Mutational analysis of a minibinder against an Hpt domain-containing protein

The target was an Hpt domain-containing protein from Sphingomonadales.

Target sequence: MGIAKEALMQAQAQLWARIDQLAAGLPQLSVSRLAHEIDELRRIAGDHGLTPVVEIAHRLESELAVSRGGPMVASFLEAMRDAVGCERLDASATQAYLAAINQRLYG

Starting minibinder sequence: PPPRRPFASESSRRSLARAVAVYVIEEHPDASDEDLIRRMKELSRRLVASAGLEPSPDAYMERVFREELAA

The two are predicted to dock like this:
């Protein structure tokens, strides 16, 4: 049955569009507005079983609570964009994305 | 072309194209390349429309999907 697959692809398209819109608009967004938009990404991803996206979004929400800078947010958004299309949805994939973010930020 | 609200970065457009190509190839294992490309463009238009954005030009989609088939 292709109906569930097309619904997932619709969600992926929406997630990519929203992530790119956020990345383009970062200088103009308040932290409050950004947090709300990240929560929307997490909810959409969660509704469709995109667990790596959910975990990356959750981690970004936590980082925003301590007011980290714009390069951090951009790195998380880039990782999230990649995770939207990832065929691997297990915890190992999530840890790889989180490790890549840490390497980019601290490496 | 300058869409009023461009779908996304080039990276996101390529990611969507790959997802579309994989799906269409799996659903139509015996289809010709031309049939596959036609179906890929149709699905891509629906998906981009569902996100509220304008689809990429036909020529762009043609090139990208042929690249995905060759890979």
């Amino acid at each position: 049955m292709g109906i569930a697959k097309e619904a997932l692809m619709q969600a992926q398209a929406q997630l990519w569009a929203r992530i790119d819109q956020l990345a383009a608009g970062l200088p103009q967004l308040s932290v409050s507005r950004l947090a709300h938009e990240i929560d929307e990404l997490r909810r959409i991803a969660g509704d469709h079983g995109l667990t790596p996206v959910v975990e990356i979004a959750h981690r970004l929400e936590s980082e925003l609570a301590v007011s980290r800078g714009g390069p951090m947010v951009a790195s998380f958004l880039e990782a999230m964009r990649d995770a939207v299309g990832c065929e691997r949805l297990d915890a190992s994939a999530t840890q790889a994305y989180l490790a890549a973010i840490n390497q980019r930020l601290y490496g | 072309p300058p869409p009023r609200r461009p779908f996304a970065s080039e990276s996101s457009r390529r990611s969507l194209a790959r997802a579309v190509a994989v799906y269409v190839i799996e659903e139509h294992p015996d289809a010709s390349d031309e049939d596959l490309i036609r179906r890929m463009k149709e699905l891509s238009r629906r998906l981009v429309a569902s996100a509220g954005l304008e689809p990429s030009p036909d020529a762009y989609m043609e090139r990208v999907f042929r690249e995905e088939l060759a890979a």

All structures, and every gain, loss or lack of change in binding described here, were computed rather than measured.

1. Predicted affinity fell sharply with Leu43Ile/Arg46Gln, relative to the starting design. In the binder's second helix, Leu43 had rested against the target's Glu6 and Met9, and Arg46 had formed a salt bridge with that glutamate. Neither replacement held a steady contact. The binder's Glu26 gained a salt bridge to the target's Lys5, but this apparently could not offset the lost charge pair and packing.

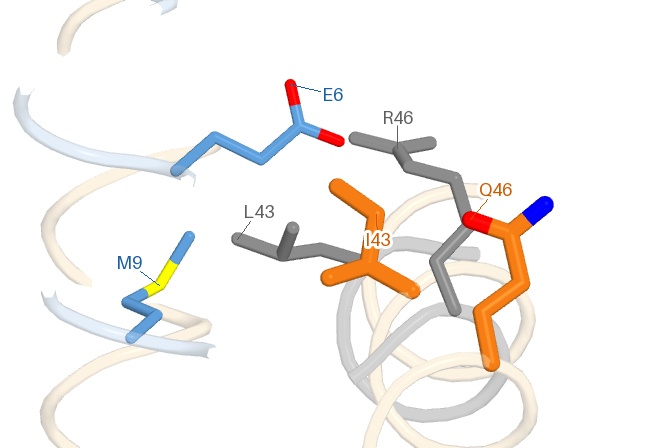
Leu43Ile/Arg46Gln beside the target's Glu6 and Met9, with old side chains in gray, new ones in orange and target residues in blue. These views use one predicted model apiece and draw its polar contacts as dashes; the description keeps to bonds found in a majority of the models.

2. In the computational screen, Glu26Leu/Leu47Met was predicted to weaken binding greatly. Position 26, in the first helix, had no stable contact with either side chain. In the second helix, Met47 kept the leucine's contacts with the target's Met9 and Gln10 and added Glu6. However, the binder's Phe7 and Val20 lost the target's Ala13 and Met9, respectively, hinting at a disturbed fit.

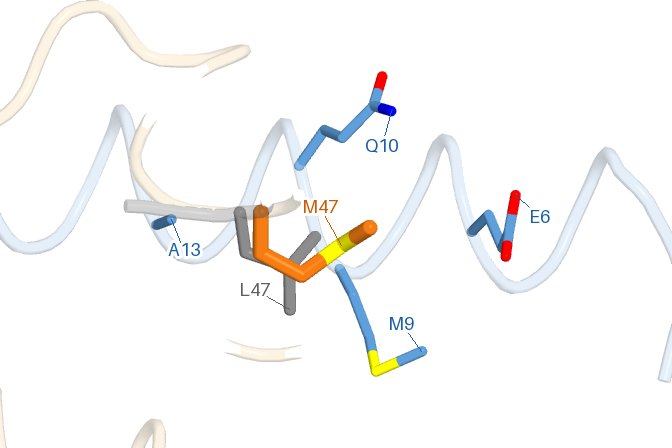
Leu47Met with the target's Glu6, Met9, Gln10 and Ala13.

3. The Ser15Val/Ala19Leu variant was expected to bind less tightly than the current lead. Both positions lay in the first helix. Val15 touched the target's Trp16 as serine had, and Leu19 also reached that ring, whereas alanine had only grazed the target's Met9. The added bulk may have shifted the binder, since its Phe7 left the target's Ala13 and Ala17.

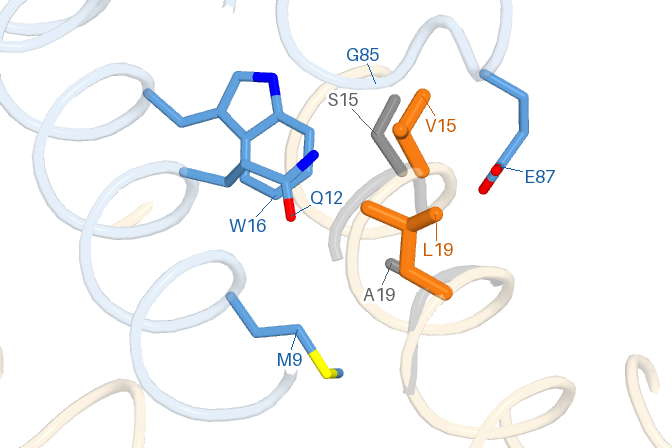
Ser15Val/Ala19Leu with target residues including Met9, Gln12 and Trp16.

4. Phe7Asp/Val20Thr rendered the binder less potent in the predictions. Phe7, in the N-terminal loop, had covered the target's Ala13 and Ala17, a nonpolar patch poorly suited to a carboxylate, and Asp7 made no lasting contact. Thr20, in the first helix, retained little of valine's contact with the target's Met9. The binder's Ser9 also lost a hydrogen bond to the target's Asp20.

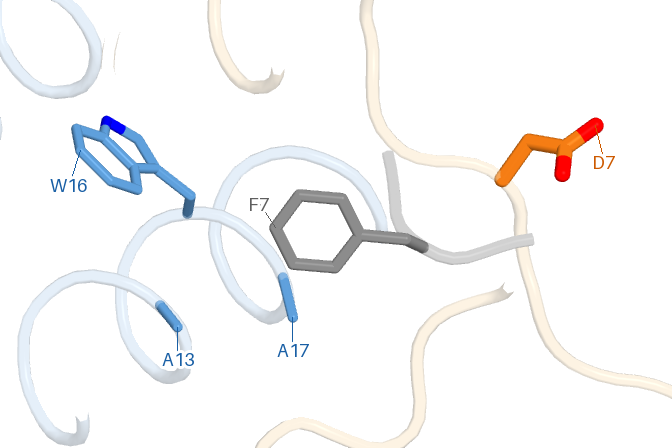
Phe7Asp with the target's Ala13, Trp16 and Ala17.

5. For this binder, Leu43Phe/Leu47Phe was predicted to hinder binding severely. The two leucines had met the target's Met9 from successive turns of the second helix. The mutant could not be placed reliably on the target, so its contacts were unknown, although two aromatic rings may have been too bulky here.

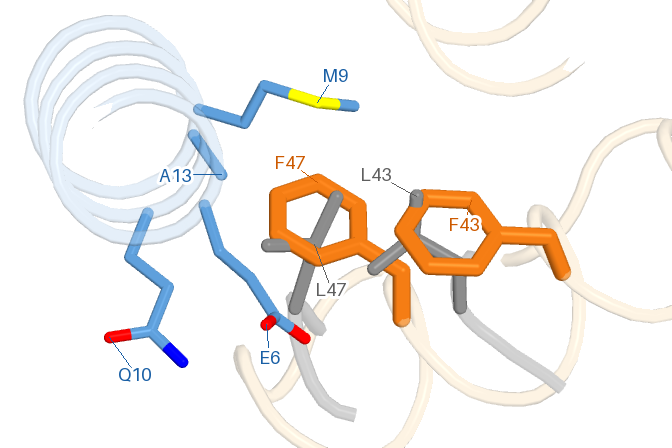
Leu43Phe/Leu47Phe with the target's Glu6, Met9, Gln10 and Ala13.

6. The Leu16Val/Arg46Asn variant was predicted to lose much of its affinity. Val16 preserved the first-helix contact with the target's Trp16, although the binder's Ser12 no longer lay against that ring. Short, neutral Asn46 could not reproduce the salt bridge to the target's Glu6, a plausible cause shared with design 1.

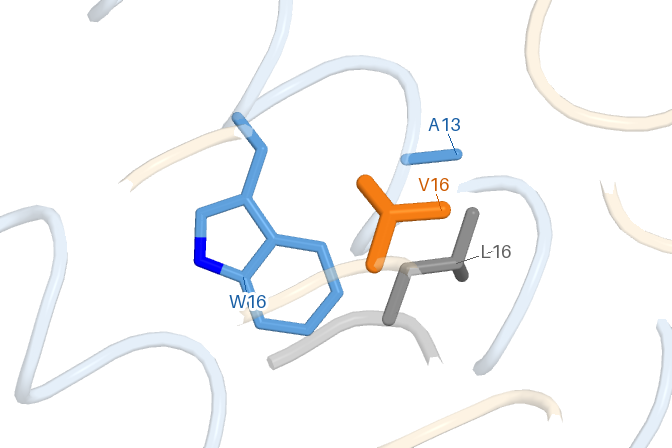
Leu16Val with the target's Ala13 and Trp16.

7. Predicted affinity stayed about level with Phe7Leu/Glu26Asp, and the starting design remained the current lead. Leu7 kept phenylalanine's contact with the target's Ala17 and exchanged Ala13 for Trp16, while Asp26, like glutamate, had no steady partner. The loop therefore seemed able to use a hydrophobic side chain without an aromatic ring.

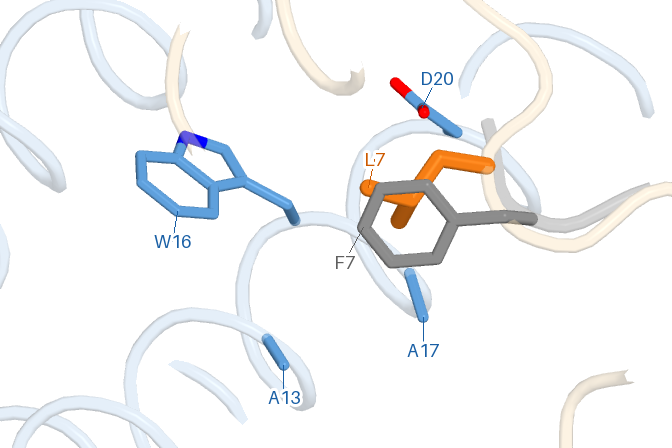
Phe7Leu with the target's Ala13, Trp16, Ala17 and Asp20.

8. In the screen, Ala8Ser/Tyr23Glu was predicted to strengthen binding, and it became the current lead. In the loop, Ser8 only brushed the target's Asp20, against which alanine had packed. Glu23, in the first helix, kept tyrosine's contacts with the target's Lys5 and Met9 and added Met1. The binder's Leu43 also reached that methionine, and its Glu27 hydrogen-bonded to the methionine's backbone. An acid may have suited the neighbourhood of the lysine, although no salt bridge appeared and neither mutation was tested separately.

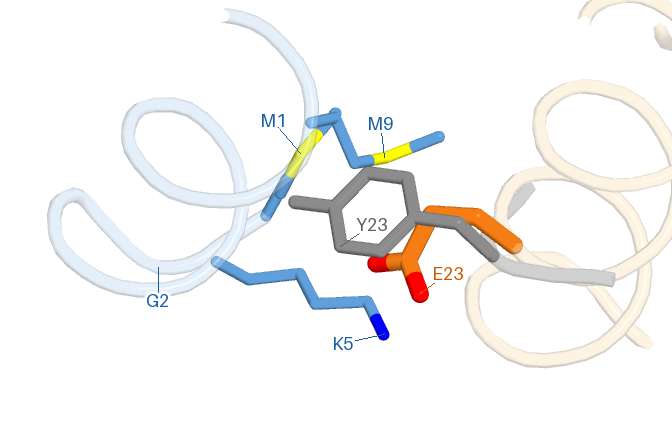
Tyr23Glu with the target's Met1, Gly2, Lys5 and Met9.

9. The Leu16Phe/Ser50Gln variant was expected to bind about as tightly as the current lead and was not retained. Phe16 extended leucine's contact with the target's Trp16 to Ala13. In the second helix, Gln50 stayed against the target's Gln10 and added hydrogen bonds involving that residue and Glu6. Losses may have balanced these gains, as the binder's Leu43 and Ala51 left the target's Met9 and Ala13, respectively.

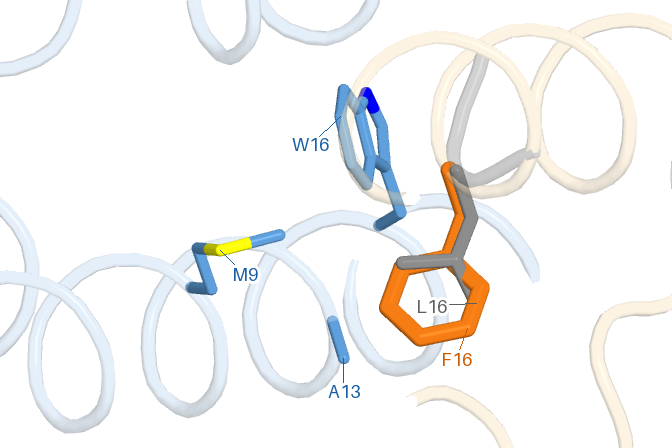
Leu16Phe with the target's Met9, Ala13 and Trp16.

10. Glu27Leu/Leu43Lys rendered the binder far less potent by prediction, and no dependable complex emerged. Leucine at 27 lacked the polar group for a side-chain hydrogen bond to the backbone of the target's Met1. Lysine at 43 introduced a charge where leucine had lain between the target's Met1 and Met9. Either change could have been responsible.

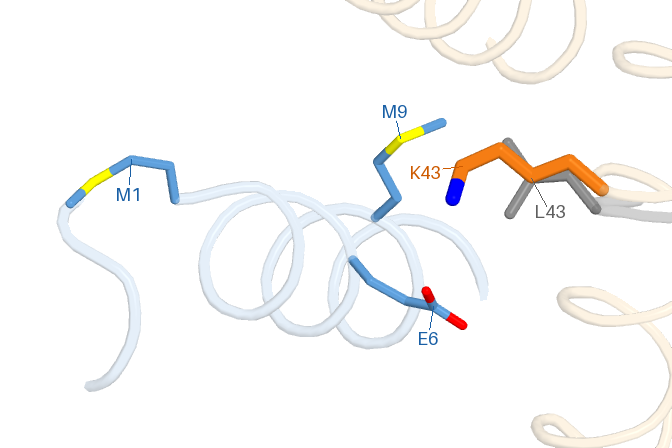
Leu43Lys with the target's Met1, Glu6 and Met9.

11. For this binder, Leu43Trp/Ser50Tyr was predicted to be a major hindrance to binding. Both aromatics kept their predecessors' target partners, Met1 and Met9 for position 43 and Gln10 for position 50. The binder's distant Phe7, however, lost the target's Trp16 and Ala17, suggesting that bulk on the second helix altered how the whole binder sat.

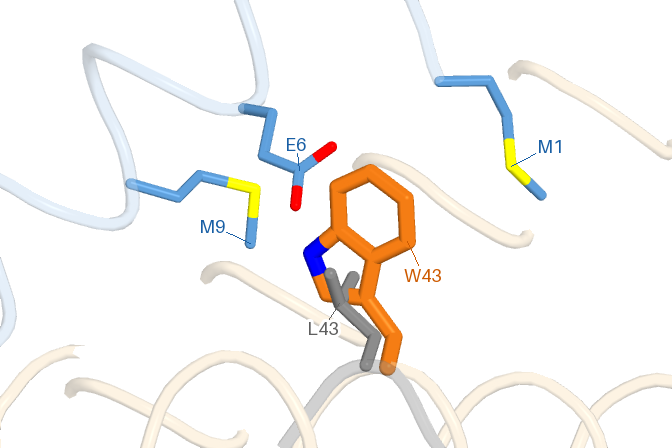
Leu43Trp with the target's Met1, Glu6 and Met9.

12. The Ser8Lys/Leu47Ile variant was predicted to lose affinity. Lys8 reached the target's Ala24, where serine had skimmed Asp20, and Ile47 added the target's Glu6 to leucine's Met9 and Gln10 contacts. Meanwhile, the binder's Glu23 parted from the target's Lys5. These mixed changes did not clearly explain the decline.

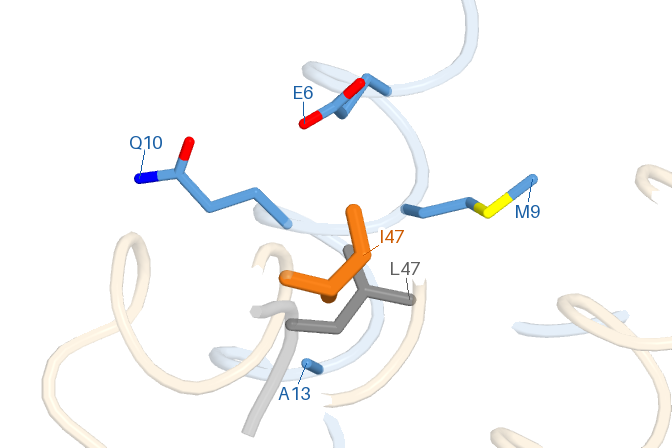
Leu47Ile with the target's Glu6, Met9, Gln10 and Ala13.

13. Predicted affinity dropped steeply with Glu23Lys/Arg46Asn, and the model could not settle on a binding arrangement. Lys23 put a positive charge at a position that had touched the target's Lys5, while Asn46 removed the charged partner of the target's Glu6. Both changes probably worked against the electrostatic match with this end of the target helix.

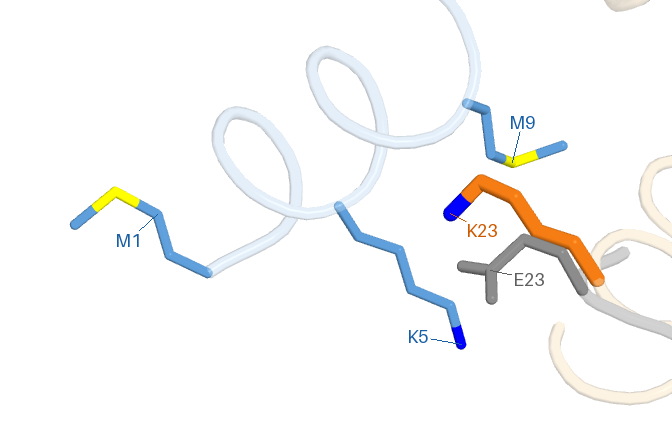
Glu23Lys with the target's Met1, Lys5 and Met9.

14. In the screen, Leu16His/Leu47Tyr was predicted to weaken binding drastically, again without a trustworthy complex. Leu16 had contacted the target's Trp16, and Leu47 its Met9 and Gln10. Rings bearing polar groups may have fitted these sites poorly, and the result echoed design 5, which also placed an aromatic at 47.

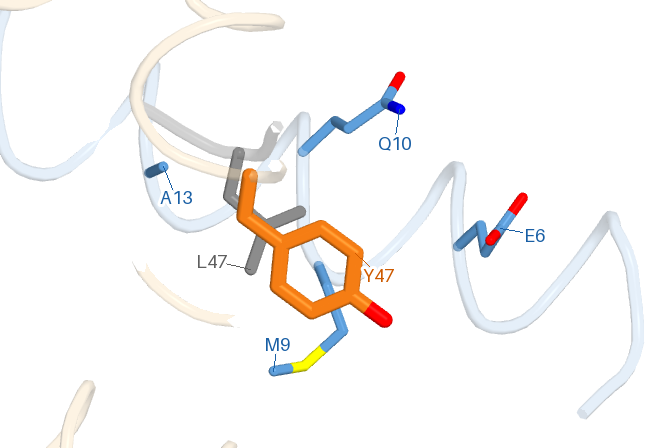
Leu47Tyr with the target's Glu6, Met9, Gln10 and Ala13.

15. The Phe7Ile/Leu16Phe variant was expected to bind more tightly than the current lead, which it replaced. Ile7 stayed over the target's Ala13 and Ala17 but gave up Trp16, while Phe16 touched both Ala13 and Trp16. The binder's Arg5 settled against the target's Ala17 and Arg18, despite the like charge of the latter. Because Leu16Phe had brought no net gain alongside Ser50Gln, the smaller loop residue may have complemented the larger helix residue, although their contributions were not separated.

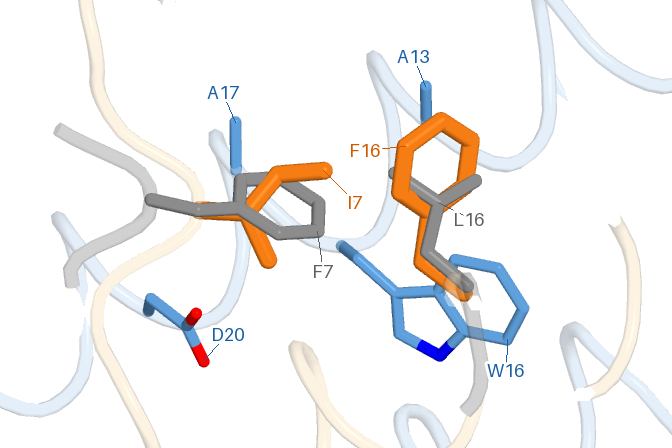
Phe7Ile/Leu16Phe with the target's Ala13, Trp16, Ala17 and Asp20.

16. Phe16Leu/Glu27Met rendered the binder less potent in the calculations. The restored leucine touched the target's Trp16 but not Ala13, and Met27 lay against the target's Met1 without glutamate's hydrogen bond to its backbone. The binder's Arg5 also withdrew from the target's Ala17 and Arg18. Reduced packing and the missing hydrogen bond were both credible causes.

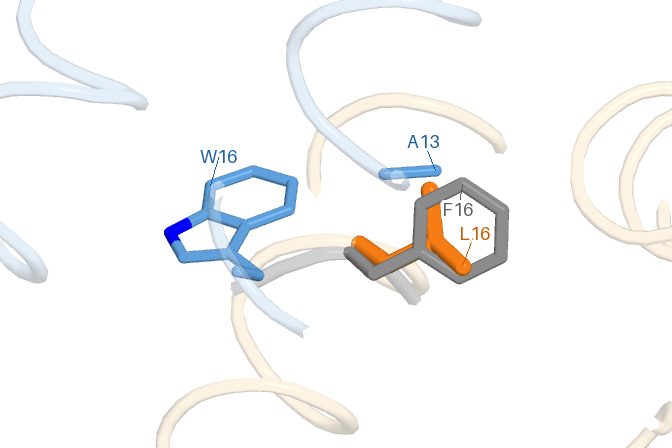
Phe16Leu with the target's Ala13 and Trp16.

17. For this binder, Ser8Asn/Leu47Ile was predicted to hinder binding. Asn8 kept serine's backbone hydrogen bond with the target's Asp20, and Ile47 touched the same target residues as leucine, Glu6, Met9 and Gln10. The binder's Val20 replaced its Glu23 against that methionine. The contacts explained little, but the similar outcome of design 12 suggested that β-branching at 47, or the loss of Ser8, was unfavorable.

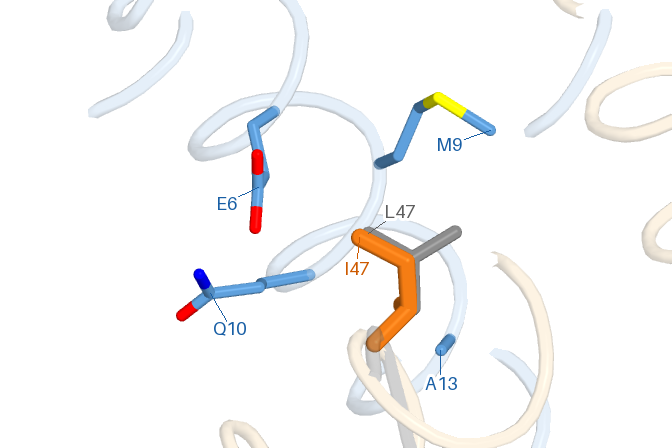
Leu47Ile with the target's Glu6, Met9, Gln10 and Ala13.

The best design overall was design 15, which carried Phe7Ile/Ala8Ser/Leu16Phe/Tyr23Glu. It had a confidently modelled interface and was predicted to bind far better than the starting design.

Final minibinder sequence: PPPRRPISSESSRRSFARAVAVEVIEEHPDASDEDLIRRMKELSRRLVASAGLEPSPDAYMERVFREELAA

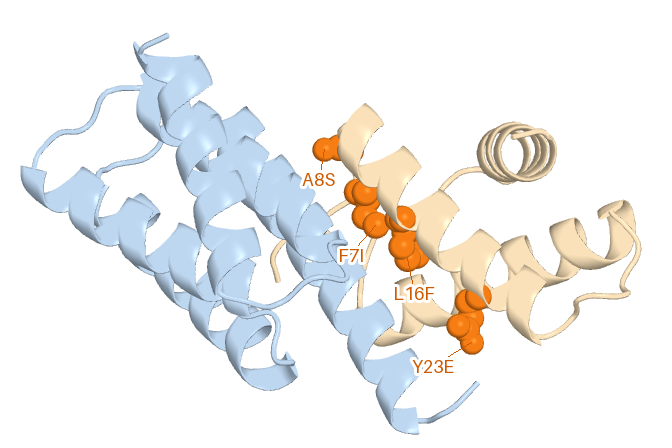
The final complex, with the target in pale blue, the binder in pale orange and side chains that differ from the start as orange spheres.

The predictions favored a binder that followed the target's first helix from Met1 to Gln21, although paired mutations left each individual preference an inference. The target's Ala13, Trp16 and Ala17 called for hydrophobic cover, best supplied by the binder's Ile7 and Phe16, with its Leu53 alongside. Beyond this patch, the binder's Ser8, Ser9 and Ser12 hydrogen-bonded to the target's Asp20, the latter two also to its Arg81, and the binder's Arg5 bonded to the target's Gln21. At the other end, the predictions favored binder glutamates at 23 and 27, near the target's Lys5 and Met1, and the binder's Arg46 opposite the target's Glu6. Leucine was preferred at binder positions 43 and 47, against the target's Met1 and its Met9 and Gln10, respectively.

Every design that replaced the binder's Leu43, Arg46, Leu47 or Glu27 was predicted to bind less well, even when the new side chain kept the old contacts. The predictions also argued against aspartate at binder position 7, lysine at 23 and added bulk at 15 and 19. Overall, they favored closely fitting hydrophobic side chains flanked by matched polar groups over a simple increase in size or contacts.